# Side-chain swaps in a minibinder against a bacterial DUF3788 family protein

Our target is a DUF3788 family protein from bacteria.

Here is its sequence: MEWSILYGSDNQPAFKQIDEYVNNELWQGLNTYLQEAYDIFPKLSYSRCSMQPGWNVKYQKSGKSLCTLYPMQNSFIALVVIGNKEAVEADMLIPSCSEYTKTIYQNTAFSLGGRWLMLQVSEQSVLQDVINLIQIRVKPKENSKR

And here is the minibinder we start from: LRRYRAAGLELELSERDVERLREALERVGSEEAFEDFVDFVKRFFKELGYKEVLKFDEPEIKFLVTGILSQ

The two are predicted to dock like this:
């Protein structure tokens, strides 16, 4: 069943219900990392009109989006925007990323203030790439654990 | 008026409407300018009668405008 039908706009899921639908430890790992490393809580919003309709999970710090997470069965998409100020550092990171992340980066042109990277996360290597890109965008508050 | 499909909406826009969107997009060279662009797009489509756009998040605004301008 499609995510946006299972939880409609008038039926916001609990975070546990999102965890169950995604059914992927990488999801739990990223959400825990972002909340702890940046001292933030997610906001949920419902989209009717995007390429990934339904409830999504947003993280923001200091007025900047860290990412938007779109739940999928056994996976999720992380949207990370790399702006002008981060472009050089991102270019330097990409050669060390997974082949999947390299492909997405090469195929995502700069538009409307940044590169809007849509990364489907189903492997640990891609999760690490997402984390590294977010860290380029906003440095974490405390680095007690990487 | 012409018919456009973007970001899950069907829209009727004049050539002048599309040119105003193109001009606004061309001014976006930074994240700060993007915030102003988002506000403009929401106001622009509200005045045209598409109040749904007021609820769009930033990715939806991007997909809406780039979708229109690619047609």
């Amino acid at each position: 069943m499609e995510w946006s039908i299972l939880y409609g706009s008038d039926n916001q899921p609990a975070f546990k219900q999102i965890d169950e639908y995604v059914n992927n430890e990488l999801w739990q790992g990223l959400n825990t990392y972002l909340q702890e490393a940046y001292d933030i809580f997610p906001k949920l919003s419902y989209s009717r009109c995007s390429m990934q309709p339904g409830w999504n999970v947003k993280y923001q710090k200091s007025g900047k989006s860290l990412c938007t997470l779109y739940p999928m069965q056994n996976s999720f998409i992380a949207l990370v925007v790399i702006g002008n100020k981060e472009a050089v550092e991102a270019d330097m990171l990409i050669p060390s990323c997974s082949e999947y992340t390299k492909t997405i980066y090469q195929n995502t042109a700069f538009s409307l203030g940044g590169r809007w990277l849509m990364l489907q996360v189903s492997e640990q290597s891609v999760l690490q790439d997402v984390i590294n890109l977010i860290q380029i965008r906003v440095k974490p508050k405390e680095n007690s654990k990487r | 008026l012409r018919r456009y499909r973007a970001a899950g909406l069907e829209l009727e826009l004049s050539e002048r409407d599309v040119e105003r969107l193109r001009e606004a997009l061309e001014r976006v060279g930074s994240e700060e300018a993007f915030e102003d662009f988002v506000d403009f797009v929401k106001r622009f489509f509200k005045e045209l009668g598409y109040k749904e756009v007021l609820k769009f998040d930033e990715p939806e605004i991007k997909f809406l405008v780039t979708g229109i301008l690619s047609q």

Every structure here is predicted, and every effect rests on a computed assessment of the interface rather than a measurement.

## Trial 1: F34V/E58R

In the F34V/E58R variant, the binder's predicted hold on the target is stronger. In the binder's helix 2, Phe34 lies against the target's Leu112 and Trp116, while the smaller valine keeps only Leu112. Binder position 58, in helix 4, just grazes Trp116 as either glutamate or arginine. Elsewhere, the binder's Glu32 gains a salt bridge to the target's Lys85. We can't divide the credit, and both swaps go into our working design.

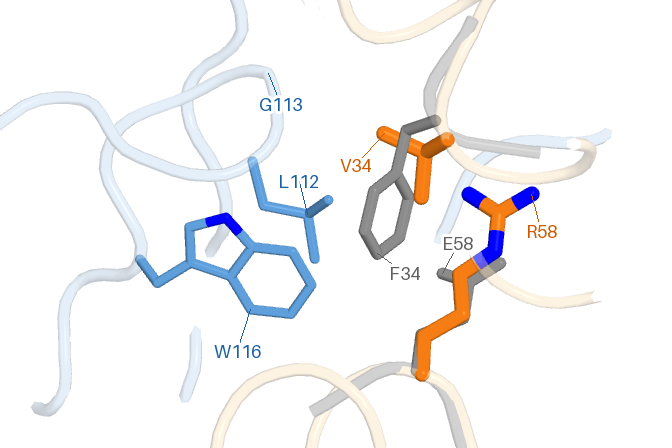
F34V/E58R, with old side chains in gray, new ones in orange, and the target's Leu112, Gly113 and Trp116 in blue. Only one of the repeated predictions is pictured each time, with dashes for its possible hydrogen bonds; the text counts only contacts that most of the models share.

## Trial 2: F37V

F37V, applied to this binder, is predicted to yield a much looser binder of the target. Phe37, in the binder's helix 2, rests on the target's Leu112, and with valine the binder can't be placed with confidence. Both side chains are hydrophobic, so what's missing is probably the ring's size and reach. We keep Phe37.

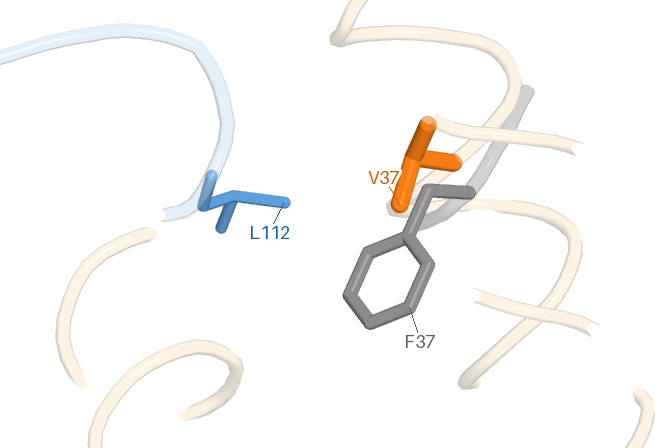
F37V, laid onto the working design's pose, beside the target's Leu112.

## Trial 3: F37K/P59I

What F37K/P59I does, basically, is reduce predicted binding. Lysine puts a charge where the binder's Phe37 meets the target's Leu112. Isoleucine replaces the rigid Pro59, in helix 4, which sits against the target's Leu79 and Trp116. The modelled complex is uncertain, and either swap could be responsible, so we take neither.

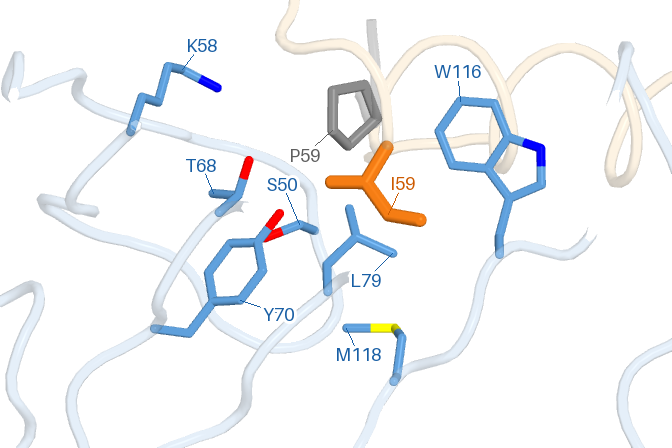
P59I among target residues including Tyr70, Leu79 and Trp116.

## Trial 4: S30D

In the S30D variant, the binder's modelled hold on the target is essentially unchanged. Ser30 sits in a binder loop and only brushes the target's Asn84 and Gly113. Aspartate does the same, apparently finding no partner for its charge. The working design stays as it is.

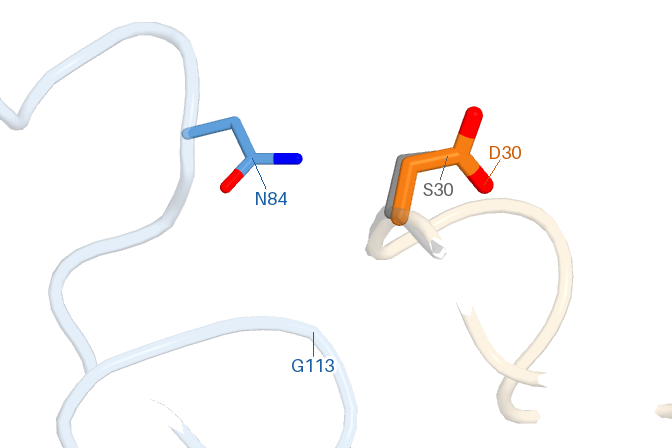
S30D near the target's Asn84 and Gly113.

## Trial 5: S30N

S30N, applied to this binder, yields a predicted affinity about equal to the working design's. Asparagine also just skims the target's Asn84 and Gly113. Next door, the binder's Glu31 picks up a backbone hydrogen bond with Asn84, so notice that an extra contact needn't bring an advantage. Ser30 stays.

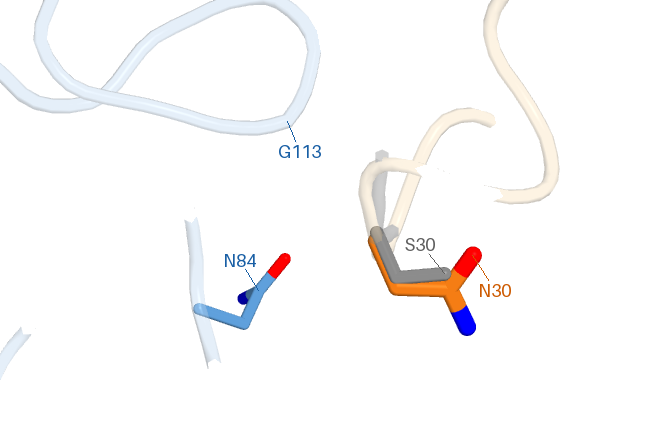
S30N near the target's Asn84 and Gly113.

## Trial 6: V28I/K62W

What V28I/K62W does, basically, is cut predicted binding sharply. The binder's Val28, in a loop, touches the target's Leu112, and its Lys62, in helix 4, lies along Leu112 and Trp116. With both enlarged, no reliable bound arrangement emerges. Crowding is plausible, though we can't say at which position, and we drop the pair.

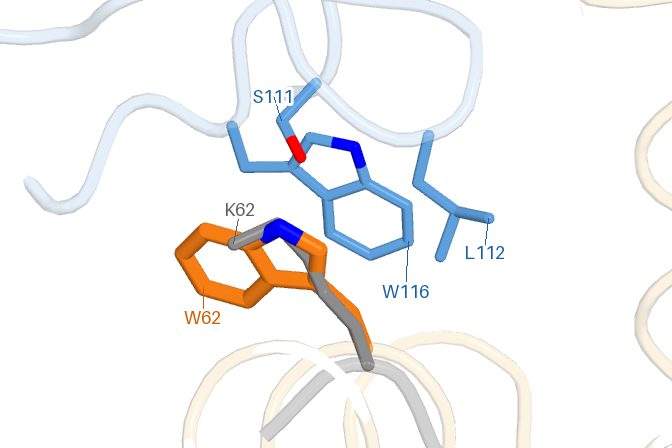
K62W with the target's Ser111, Leu112 and Trp116.

## Trial 7: K62V

In the K62V variant, the binder's computed hold on the target is far weaker. We think of lysine as a charge, but it also has a long hydrocarbon stem, which can lie against the target's Leu112 and Trp116. Valine leaves the binder's placement in doubt, perhaps because it is too short, or because its branching suits a helix poorly. We don't take it.

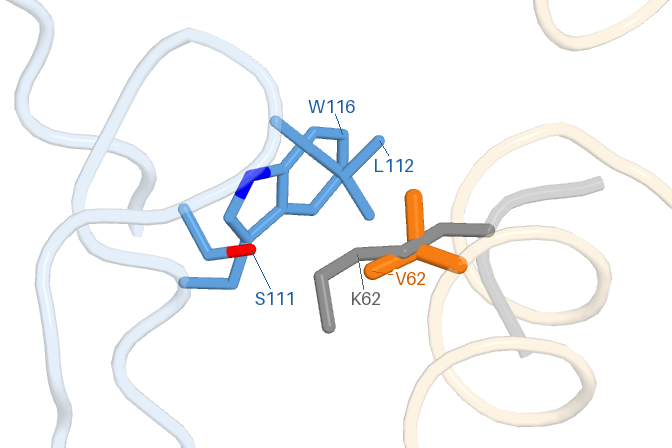
K62V with the target's Ser111, Leu112 and Trp116.

## Trial 8: L25M/F37M

L25M/F37M, applied to this binder, is expected to yield a far looser complex. The binder's Leu25, in helix 1, and Phe37 both press on the target's Leu112. Two methionines keep the area hydrophobic, yet give no dependable pose. Losing the ring at 37 would fit trial 2, although this pair doesn't isolate it. Neither swap goes forward.

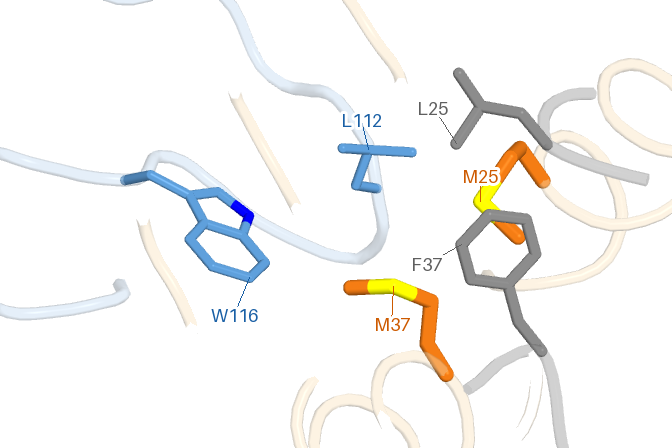
L25M/F37M beside the target's Leu112 and Trp116.

## Trial 9: D57Q

What D57Q does, basically, is reduce predicted binding a great deal. Asp57, in a binder loop, sits against the target's Lys58 and forms a salt bridge with it. Glutamine is longer and neutral, and with it the binder finds no convincing position. That suggests the charge pair is an anchor, and we keep Asp57.

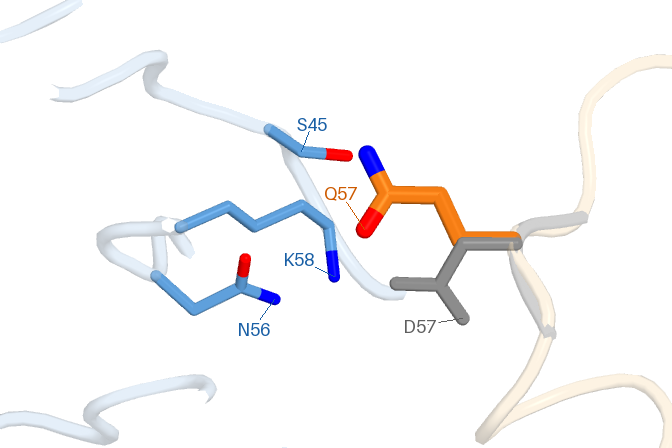
D57Q, laid onto the working design's pose, with the target's Ser45, Asn56 and Lys58.

## Trial 10: L25I/E31Q

In the L25I/E31Q variant, the binder's predicted hold is much weaker. Its Glu31, in helix 2, forms a salt bridge with the target's Arg137 while sitting near the like-charged Glu86. Glutamine would remove both the attraction and the repulsion, and isoleucine reshapes a side chain touching the target's Leu112. We get no trustworthy structure and can't separate the effects, so we leave both swaps behind.

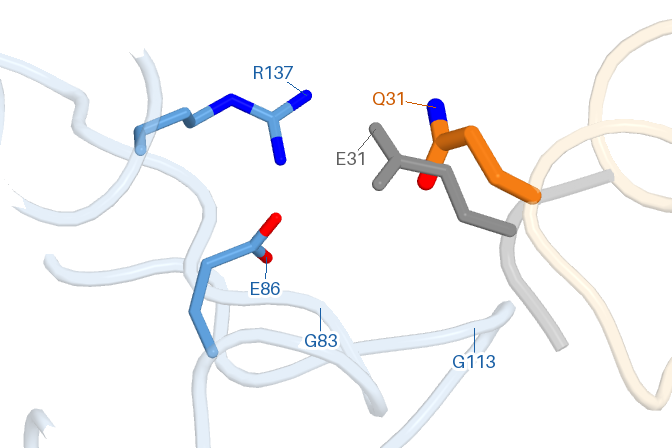
E31Q, laid onto the working design's pose, with the target's Gly83, Glu86, Gly113 and Arg137.

## Trial 11: V34F/K62F

V34F/K62F, applied to this binder, is predicted to yield a tighter binder of the target. Restoring the binder's Phe34 adds the target's Trp116 to its contact with Leu112, and Phe62 takes over lysine's contacts with the same two residues. Meanwhile, the binder's Glu31 gains a backbone hydrogen bond with the target's Asn84, and the binder's Pro59 slips off Trp116. Two rings plausibly cover this hydrophobic patch better, though neither is tested alone. Both join the working design, alongside Arg58.

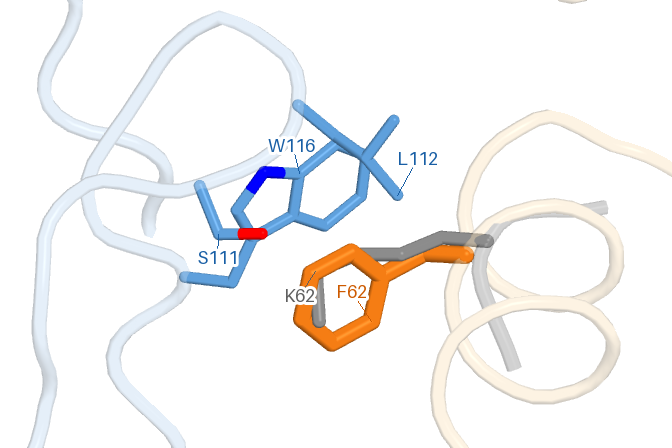
K62F with the target's Ser111, Leu112 and Trp116.

## Trial 12: L25A

What L25A does, basically, is boost predicted binding. The binder's Leu25 leans on the target's Leu112, whereas alanine hardly reaches it. But now the binder's Val65, in helix 4, meets Leu112. Perhaps trimming one side chain lets the others settle around that leucine. We carry Ala25 forward.

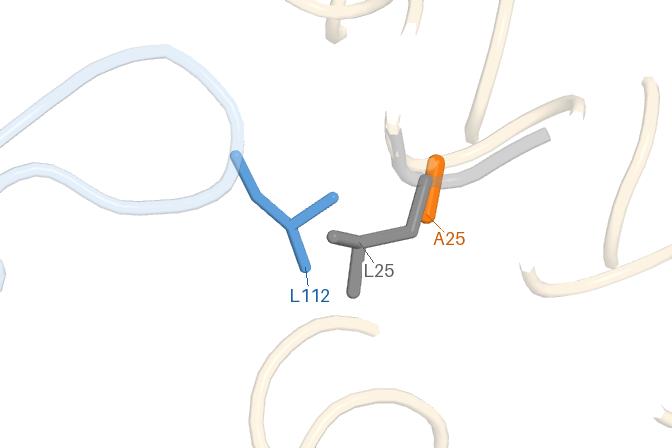
L25A beside the target's Leu112.

## Trial 13: E32D/F34L

In the E32D/F34L variant, the binder's modelled hold on the target is weaker. In helix 2, aspartate preserves Glu32's salt bridge to the target's Lys85, while leucine keeps the target's Trp116 but loses Leu112. The binder's Glu31 also comes away from the target's Gly83. Thinner packing is a likely cause, though either swap may contribute. We adopt neither.

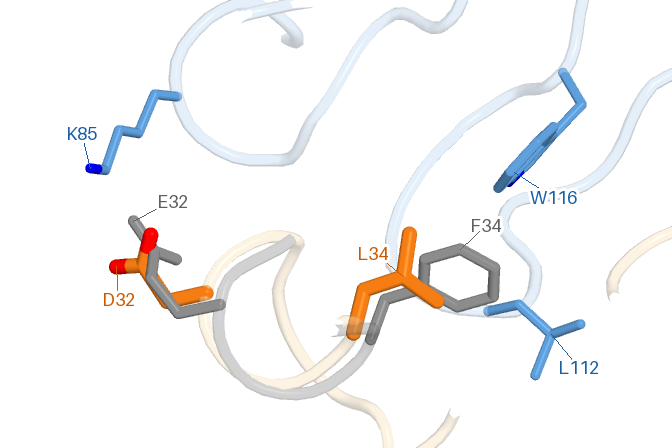
E32D/F34L with the target's Lys85, Leu112 and Trp116.

## Trial 14: A7L/F34D

A7L/F34D, applied to this binder, yields a much looser binder in the prediction. Ala7, in a binder loop, grazes the target's Cys49 and Ser50, and leucine makes fuller contact with Cys49. Aspartate at 34, however, gives up the target's Leu112 and Trp116 and finds no lasting partner. A charge facing that hydrophobic patch is the likelier culprit, and we set both swaps aside.

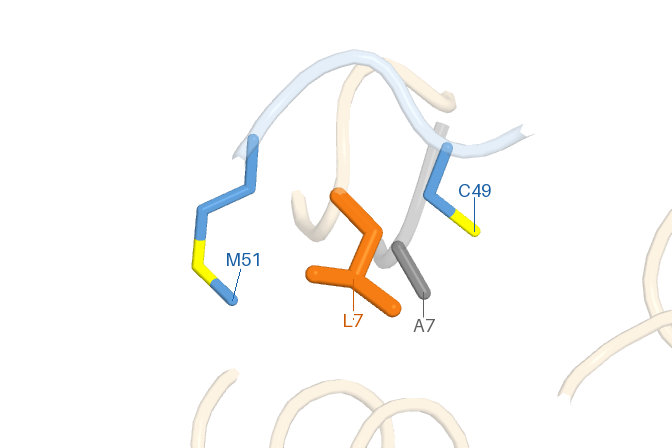
A7L near the target's Cys49 and Met51.

## Trial 15: E31S/F62M

What E31S/F62M does, basically, is lower computed binding. The binder's Glu31 rests on the target's Gly83 and pairs with Arg137, while serine scarcely reaches either, though it avoids the repulsion from Glu86. At binder position 62, methionine keeps the target's Leu112 and Trp116 but loses Ser111. Each swap gives something up, so the blame stays open, and we take neither.

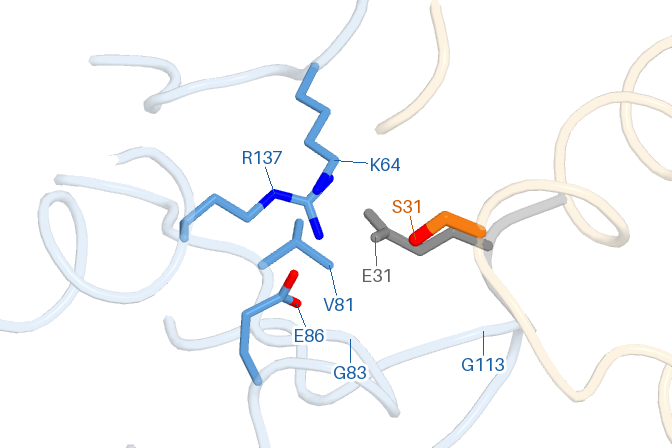
E31S among target residues including Gly83, Glu86 and Arg137.

## Trial 16: A7M/G29K

In the A7M/G29K variant, the binder's predicted hold is about the same. Methionine settles against the target's Cys49, which alanine only brushes. Lysine at binder loop position 29, like glycine, merely skirts the target's Asn84, Phe110 and Gly113. These look like tolerant edge positions, and the working design stands.

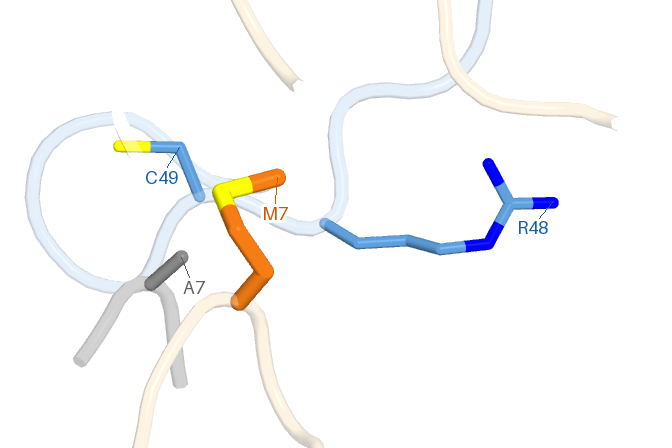
A7M near the target's Arg48 and Cys49.

## Trial 17: E32Q/F34V

E32Q/F34V, applied to this binder, is expected to yield a far looser binder. Glutamine loses the salt bridge to the target's Lys85. Valine loses the target's Trp116 and only grazes Leu112 and Gly113, and the binder's Glu31 leaves the target's Gly83. Remember that Val34 is part of a predicted gain in trial 1. So either its effect depends on its neighbours, now Ala25 and Phe62, or the lost charge matters greatly, or both. We keep Glu32 and Phe34.

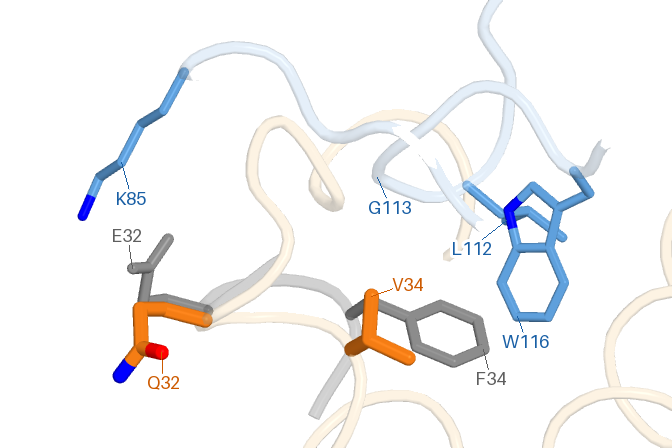
E32Q/F34V with the target's Lys85, Leu112, Gly113 and Trp116.

## Trial 18: V28M/F63V

What V28M/F63V does, basically, is weaken modelled binding severely. Methionine at binder position 28 still touches the target's Leu112. But Phe63, in helix 4, lies on the target's Met51 and Met118, good partners for an aromatic ring, and valine trades them for Ser50. The binder's Glu31 again loses the target's Gly83. The contacts point toward the missing ring without proving it, and we drop both swaps.

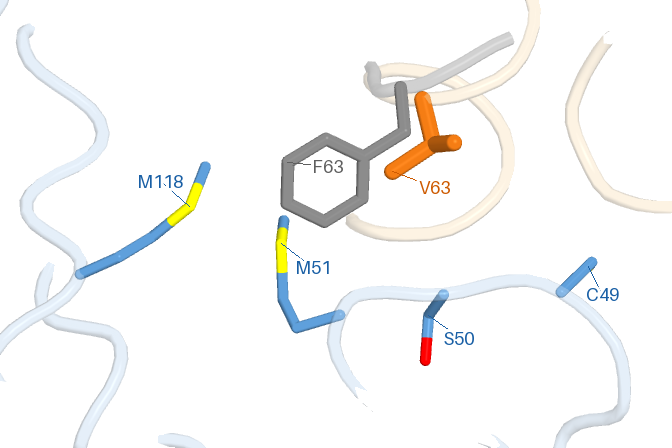
F63V with the target's Cys49, Ser50, Met51 and Met118.

## Trial 19: F34S/F63G

In the F34S/F63G variant, the binder's predicted hold on the target is far weaker. One swap removes a ring from the target's Leu112 and Trp116, the other from Met51 and Met118, and no credible complex remains. Besides shedding hydrophobic surface, serine and glycine may destabilize their helices. Both phenylalanines stay.

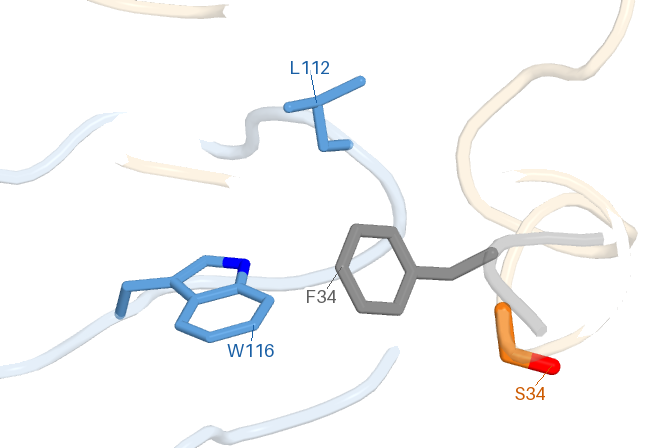
F34S, laid onto the working design's pose, with the target's Leu112 and Trp116.

## What this target wants from a binder

The best of the series is the working design from trial 12, predicted to bind far better than the start. It carries L25A/E58R/K62F, with position 34 back at phenylalanine.

Here is its sequence: LRRYRAAGLELELSERDVERLREAAERVGSEEAFEDFVDFVKRFFKELGYKEVLKFDRPEIFFLVTGILSQ

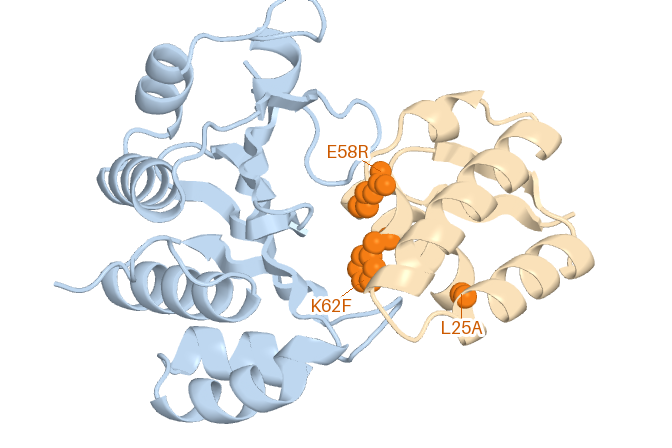
The final complex, with the target in pale blue, the binder in pale orange, and the L25A/E58R/K62F side chains as orange spheres.

First, the predictions favor hydrophobic cover for the target's Leu112 and Trp116. The binder's Phe34 and Phe62 touch both, and its Val28, Phe37 and Val65 gather around Leu112, with alanine preferred to leucine at 25. The binder's Pro59 meets the target's Leu79 and Trp116, and the binder's Phe63 lies on the target's Met51 and Met118.

Second, they favor acidic side chains opposite the target's positive charges: binder Asp57, Glu31 and Glu32 against target Lys58, Arg137 and Lys85, respectively. The evidence is cleanest for Asp57, the only one swapped alone. The binder's Glu60 adds a hydrogen bond to the target's Ser47, though no trial tests it.

Finally, they argue against shrinking the interface rings of this design, replacing them with charges, or neutralizing those acids, bearing in mind that much of this comes from paired swaps. At binder loop positions 7, 29 and 30, the larger side chains tried bring no predicted gain.